Mutating a minibinder against a Desulfovibrionaceae FMN-binding protein

The surface this binder covers combines strands, helices and adjoining loops of a pyridoxamine 5-phosphate oxidase-related FMN-binding protein from Desulfovibrionaceae. All structures and binding effects here come from computation, not measurement.

Target sequence: MLETIRTLILSNDTCALATASDNQPHCSLMSYLPSADVGELYLLTSRSTKKYRNCLRNPSVSLLIDTRSRNANSAWAVSALTLEGESRQPATNEERERIKQEMVERLPHLARLAGHPDSEVLIVRLRSALLLDGVENSHFEAL

Starting 80-residue binder: SERRRELIELLKAIVSYFKGKDDEFVRYVEEILRRAERGEDASREELERILKHIEEALRTSGLMDDPLEFYIKEIKEFIQ

In silico complex, binder last:
């Protein structure tokens, strides 16, 4: 099961990111890149966004990876992966630029945003995963 | 020019985002990109069409999408 979760993370590049501050949730569509060991996800945003300001006030985040495109023949065979984790900003400019470079290499559509001075990387350390495999099967893993 | 170089980079990112998602739009943007690489300017009408398409894509998704929002901001600056 852990290998299935890791494979799903590695084979997708888009998620819905949930952040919250002051009891107000916010949901957004994000591109992501997993770290080499899949222990973290890298995301790219602007410092002017609500998701960024939420993360500064509250590092707890949830991410949904929807794998329905891999099960296009049956709506009831939809797999979904819910990840929970904690966000942080890069500790150094070296870390920030390294991650931006990796993200642009793998996700070229991020190139303009990555180069903009208002851009910022969010690093999410993954804490748990819940895999919904079909309608009635769920699998929880602490990460 | 610097402005044309910035436009080329923006159009490449837009193509990358939509490739495999909207190939008709990609072909449209790629023609403008090829002209820009030859030193030809994009018309205001072409930039406005790209803008409108991206705004509709963002609206249809129903979620915030940082790359699309950023492309919108950048195209608006080129039109001004």
């Amino acid at each position: 099961m852990l290998e299935t979760i890791r494979t799903l993370i590695l084979s997708n590049d888009t998620c819905a990111l949930a952040t919250a501050s002051d009891n107000q949730p916010h949901c957004s569509l994000m591109s992501y890149l997993p770290s080499a060991d899949v222990g973290e996800l890298y995301l790219l945003t602007s410092r002017s966004t609500k998701k960024y300001r939420n993360c500064l006030r509250n590092p707890s985040v949830s991410l949904l990876i929807d794998t329905r495109s891999r099960n296009a023949n049956s709506a009831w065979a939809v797999s979904a992966l819910t990840l929970e984790g904690e966000s942080r900003q890069p500790a150094t400019n070296e870390e920030r630029e390294r991650i931006k470079q990796e993200m642009v290499e793998r996700l070229p559509h991020l190139a303009r945003l990555a180069g903009h001075p208002d851009s910022e990387v969010l690093i999410v350390r993954l804490r748990s995963a819940l895999l919904l495999d079909g309608v009635e099967n769920s699998h929880f893993e602490a990460l | 020019s610097e402005r044309r170089r910035e436009l080329i980079e923006l159009l490449k990112a837009i193509v990358s985002y939509f490739k495999g998602k909207d190939d008709e739009f990609v072909r449209y943007v790629e023609e403008i990109l090829r002209r820009a690489e030859r030193g030809e300017d994009a018309s205001r009408e072409e930039l406005e069409r790209i803008l409108k398409h991206i705004e509709e894509a963002l609206r249809t998704s129903g979620l915030m999408d940082d790359p699309l929002e950023f492309y919108i901001k950048e195209i608006k600056e080129f039109i001004q």

The binder's first helix lies against target Pro108, His109 and Arg112. A binder loop meets the target strand at Cys27 to Leu29, and the fourth helix reaches from target Thr45 and Lys51 to the stretch between His109 and His116. Each mutant is made from, and compared with, the template, meaning the best design so far. Residues belong to the binder unless marked as the target's.

Mutant 1. How would you characterise the binding of p.Met64Asp/p.Pro67Val? Result: Greatly improved, by prediction, and this becomes the template. Loop residue Asp64 keeps methionine's backbone hydrogen bond with target Leu29 and contact with target Ser28, adding a salt bridge to target Lys51 and contact with target His26. Val67 only grazes target His109 and Leu110, where proline packed. The new charge pair plausibly helps, but neither mutation is tested alone.

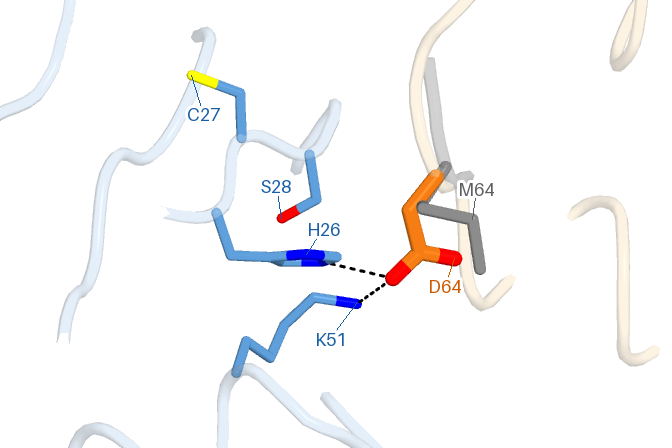
Mutation p.Met64Asp, old side chain gray and new orange, with target His26, Ser28 and Lys51 in blue. Only one of the repeated predictions is pictured each time, with dashes for its possible hydrogen bonds; the text counts only contacts that most of the models share.

Mutant 2. In which direction does p.Glu6Lys shift affinity? Result: Downward; predicted affinity drops. In the first helix, Glu6 forms a salt bridge with target Arg112, whereas lysine finds no lasting contact. Glu9 picks up a bridge to that arginine, apparently too little to offset placing like charges near each other.

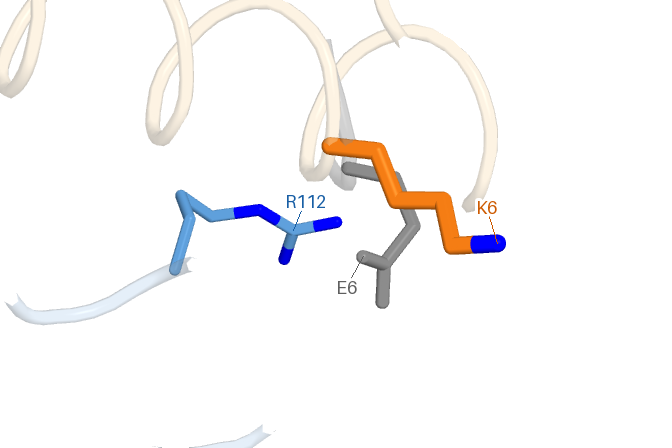
Mutation p.Glu6Lys with target Arg112.

Mutant 3. Is p.Glu74Pro bad news for binding? Result: Yes, modelled binding suffers badly. Glu74 lies against target Arg112 and pairs with its charge, while the mutant cannot be placed reliably on the target. Proline removes the charge and, lacking a backbone NH, may also distort the fourth helix.

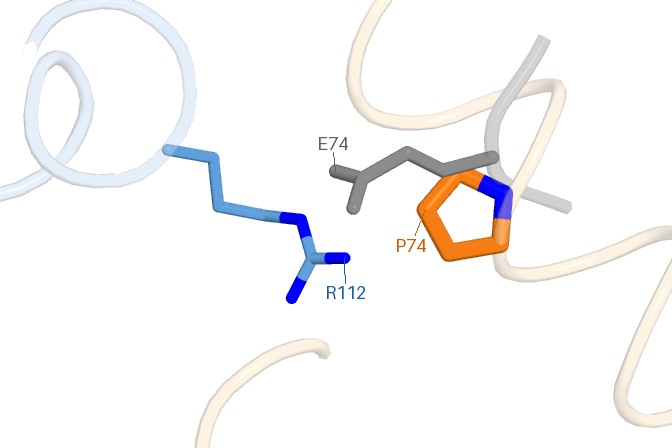
Mutation p.Glu74Pro with target Arg112.

Mutant 4. Would p.Glu9Thr/p.Asp64Leu bind less well than the template? Result: Yes, it is predicted to bind less well. Thr9 rests against target Arg112, which glutamate only brushed. Leu64 keeps the strand contacts but loses the bridge to target Lys51, and Asp66 stops packing against target Thr45. The lost charge at 64 is a likely cause, though Thr9 may contribute.

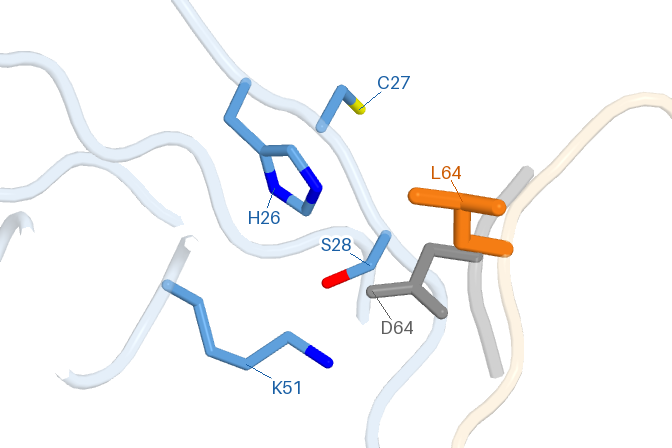
Mutation p.Asp64Leu with target His26, Ser28 and Lys51.

Mutant 5. What is the binding outcome of p.Leu63Glu/p.Asp65Lys? Result: Severely impaired, as computed. In the template's loop, Leu63 covers target Cys27 and Leu29, and Asp65 skims the latter. The mutant has no dependable bound arrangement. A charge probably suits that nonpolar patch poorly, but the charge reversal at 65 could also matter.

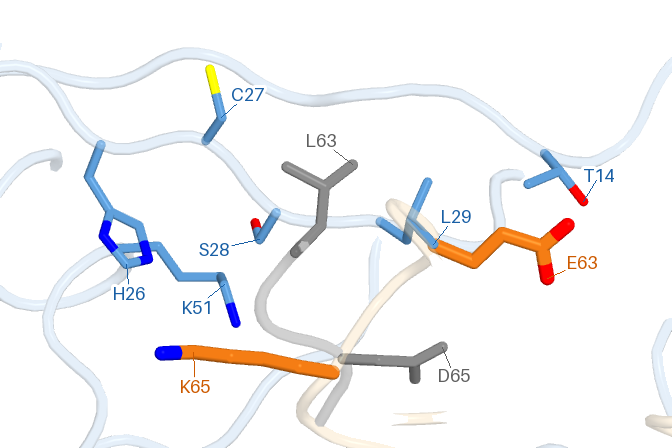
Mutant p.Leu63Glu/p.Asp65Lys laid onto the template's pose, with target Cys27, Ser28 and Leu29.

Mutant 6. Which way does p.Glu6Asp/p.Glu74Asp move affinity? Result: Downward; affinity is expected to fall. Both acids shorten by one carbon. Asp6 loses the salt bridge to target Arg112, and Asp74 keeps its bridge but loses its packing there. Although Glu9 gains a bridge to the arginine, reach seems to matter alongside charge.

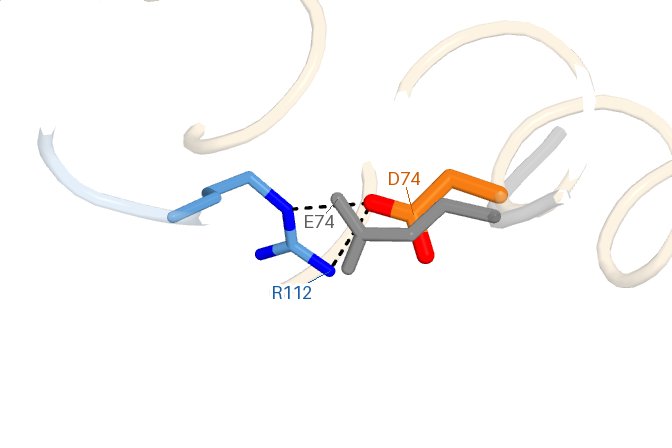
Mutation p.Glu74Asp with target Arg112.

Mutant 7. Does p.Phe70Ile spell trouble for binding? Result: No, good news: predicted binding rises, and this becomes the template. Like phenylalanine, Ile70 in the fourth helix contacts target Arg112, Leu113 and His116. Asp66 now packs against target Leu113 and Tyr71 against target Arg112, while Asp64 gives up packing against target His26. The smaller hydrophobic side chain may let its neighbours settle closer.

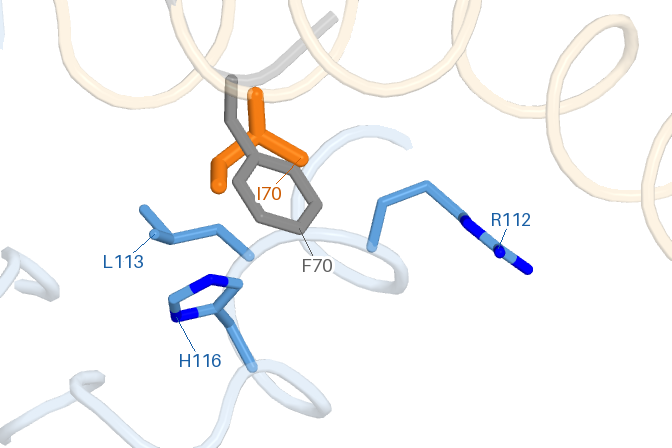
Mutation p.Phe70Ile with target Arg112, Leu113 and His116.

Mutant 8. Would p.Leu63Val/p.Glu74Asp bind more weakly than the template? Result: Yes, more weakly in the model. Val63 no longer reaches target Cys27, and Asp74 keeps its charge pairing with target Arg112 without lying against it. Contacts elsewhere shift both ways, and either shortened side chain could explain the decline.

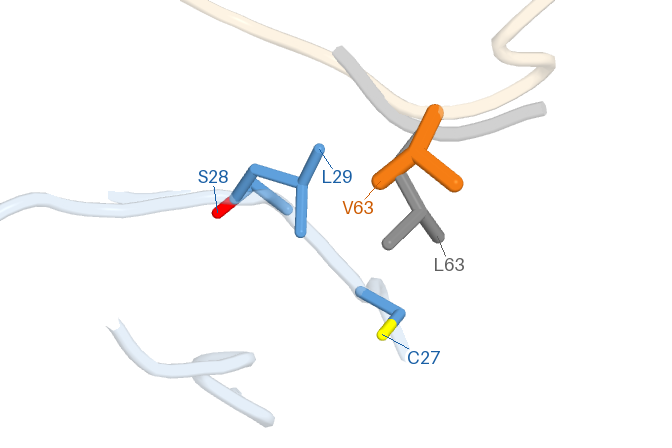
Mutation p.Leu63Val with target Cys27, Ser28 and Leu29.

Mutant 9. How would you describe the binding of p.Asp65Leu/p.Lys73Leu? Result: Greatly impaired, by prediction. Leu65 makes fuller contact with target Leu29, but Leu73 cannot keep lysine's hydrogen bond to target His116. Leu63 also loses target Cys27, and Asp64 loses its hydrogen bond to target His26 and its packing against target Ser28. These losses appear to outweigh the added hydrophobic contact.

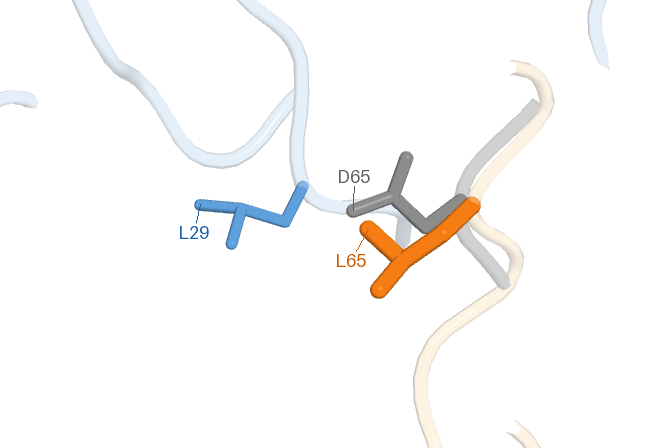
Mutation p.Asp65Leu with target Leu29.

Mutant 10. In which direction does p.Ser16Asn take affinity? Result: Downward; predicted affinity drops steeply. Ser16, in the first helix, sits against target Pro108 and His109 and hydrogen-bonds to the latter's backbone. Asparagine keeps only the packing against the histidine, suggesting that it is too large for this spot.

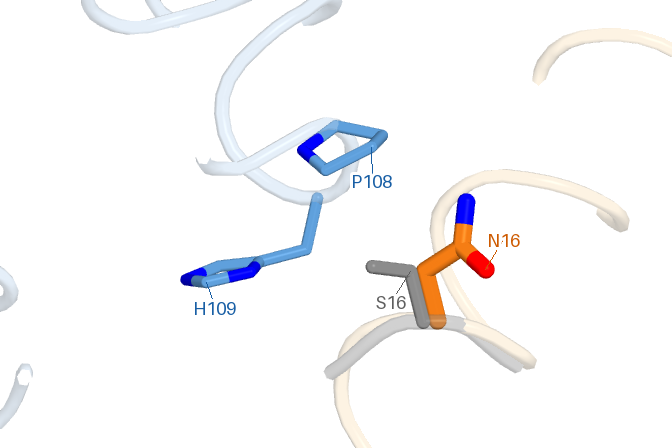
Mutation p.Ser16Asn with target Pro108 and His109.

Mutant 11. Is p.Glu9Gln/p.Glu74Leu bad for binding? Result: Yes, computed binding suffers. Position 9 hardly meets target Arg112 before or after. Leu74 still lies against that arginine but cannot form a salt bridge, which makes it the likelier cause.

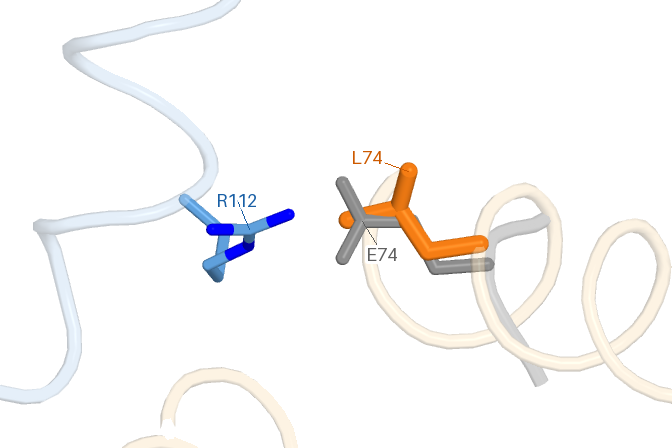
Mutation p.Glu74Leu with target Arg112.

Mutant 12. Would p.Asp66Glu bind less well than the template? Result: Yes, weaker binding is predicted. Glu66, in the fourth helix, keeps aspartate's polar links to target Thr45, Ser46 and Lys51 and adds contacts, including target Thr49, but leaves target Leu113. Ser16 loses target Pro108, and Ile70 loses target His116. The longer acid may nudge the binder out of position.

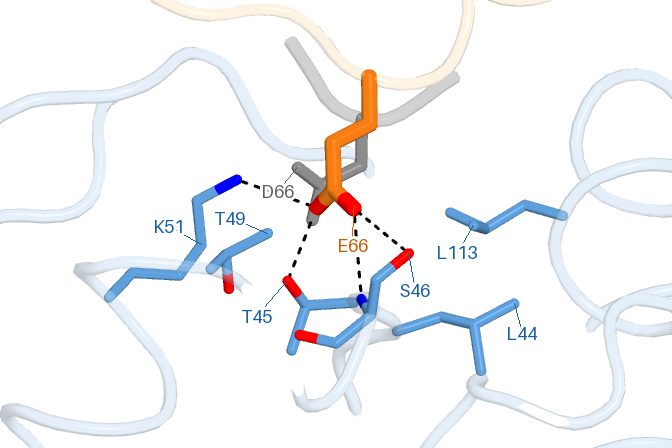
Mutation p.Asp66Glu with target Thr45, Ser46, Thr49, Lys51 and Leu113.

Mutant 13. What binding outcome follows p.Asp64Pro/p.Tyr71Leu? Result: Severely impaired, as modelled. With neither a backbone NH nor a charge, Pro64 loses the hydrogen bonds to target Leu29 and His26 and the bridge to target Lys51. Leu71 loses tyrosine's hold on target His109 and Arg112. Both mutations could contribute.

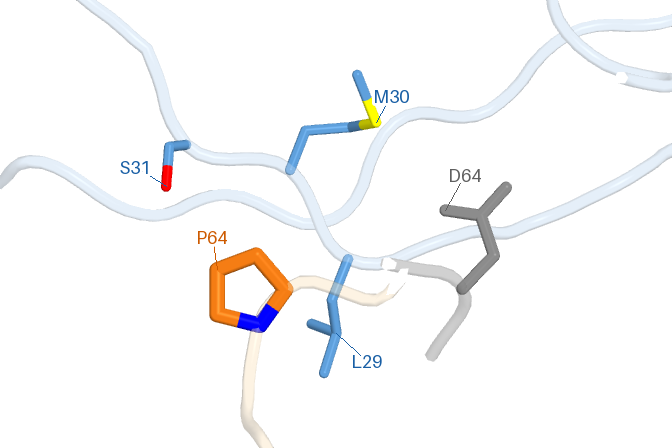
Mutation p.Asp64Pro, the old binder laid onto the new pose, with target Leu29, Met30 and Ser31.

Mutant 14. Which way does p.Tyr71Phe shift affinity? Result: Downward; computed affinity falls. The ring still rests on target Arg112, but without the hydroxyl it cannot hydrogen-bond to the backbone of target His109. Asp64 also loses its bond to target His26. The hydroxyl thus appears to help anchor the binder.

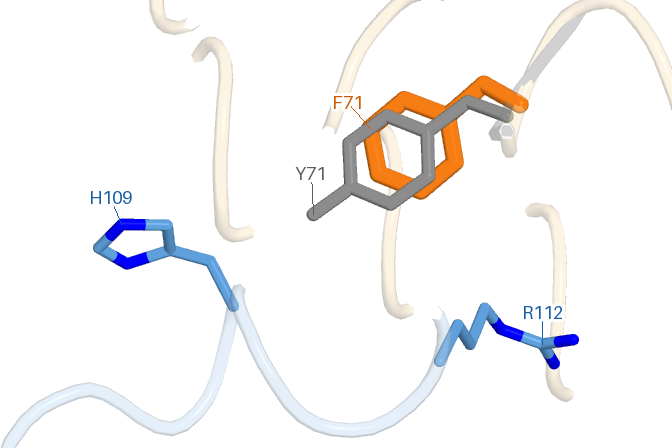
Mutation p.Tyr71Phe with target His109 and Arg112.

Mutant 15. Is p.Ser16Ala/p.Asp23Glu bad news for binding? Result: No, predicted binding rises, and this becomes the template. Ala16 gives up serine's hydrogen bond yet stays against target Pro108 and His109. Position 23, in the second helix, has no stable target contact either way. The contacts do not explain the gain, though both new residues generally favor helices more than the old ones.

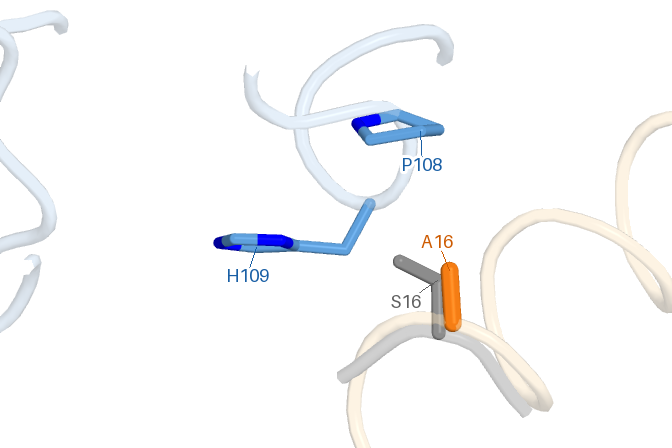
Mutation p.Ser16Ala with target Pro108 and His109.

Mutant 16. Would p.Asp66Pro/p.Ile70Ala bind more weakly than the template? Result: Yes, weaker binding is expected. Pro66 packs against target Met30, Thr45 and Leu113 but forfeits the hydrogen bond to target Thr45 and the bridge to target Lys51. Ala70 falls short of target His116, whose hydrogen bond passes from Lys73 to Glu74. The new contacts seem insufficient to replace the old.

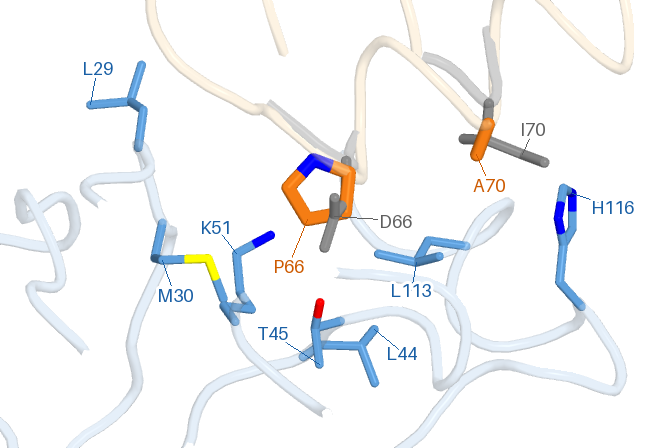
Mutant p.Asp66Pro/p.Ile70Ala with target Met30, Thr45, Lys51, Leu113 and His116.

The best design is mutant 15, which carries p.Ser16Ala/p.Asp23Glu/p.Met64Asp/p.Pro67Val/p.Phe70Ile. It is predicted to bind far better than the starting binder, through a confidently modelled interface.

Final sequence: SERRRELIELLKAIVAYFKGKDEEFVRYVEEILRRAERGEDASREELERILKHIEEALRTSGLDDDVLEIYIKEIKEFIQ

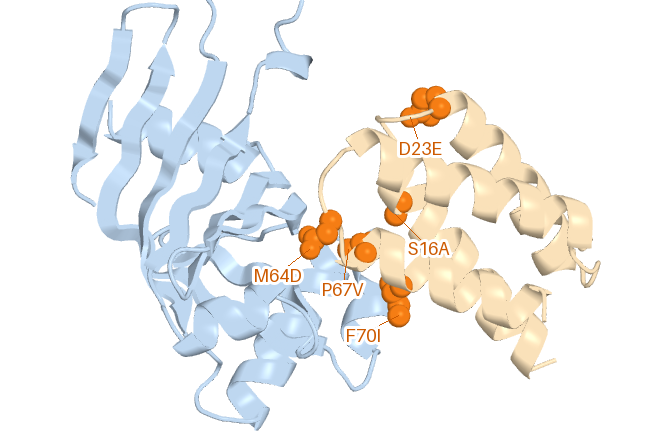
The final complex, target pale blue and binder pale orange, with side chains that differ from the start as orange spheres.

Along the target's strand, the predictions favor a leucine at binder position 63, long enough to cover target Cys27 through Leu29. They favor aspartates at 64 and 66, both pairing with target Lys51, with the backbone at 64 free to bond to target Leu29.

Around target Arg112, they favor glutamates at 6 and 74, which offer both charge and reach. Nearby, they prefer a small residue such as alanine at 16, isoleucine at 70 against target Leu113 and His116, and tyrosine at 71, whose hydroxyl meets the backbone of target His109. Asp65 and Lys73 are worth keeping, although they are only tested together.

The predictions argue against prolines at these contact positions, a positive charge at 6, extra bulk at 16, and changing the length of the salt-bridging acids or trading them for hydrophobic residues.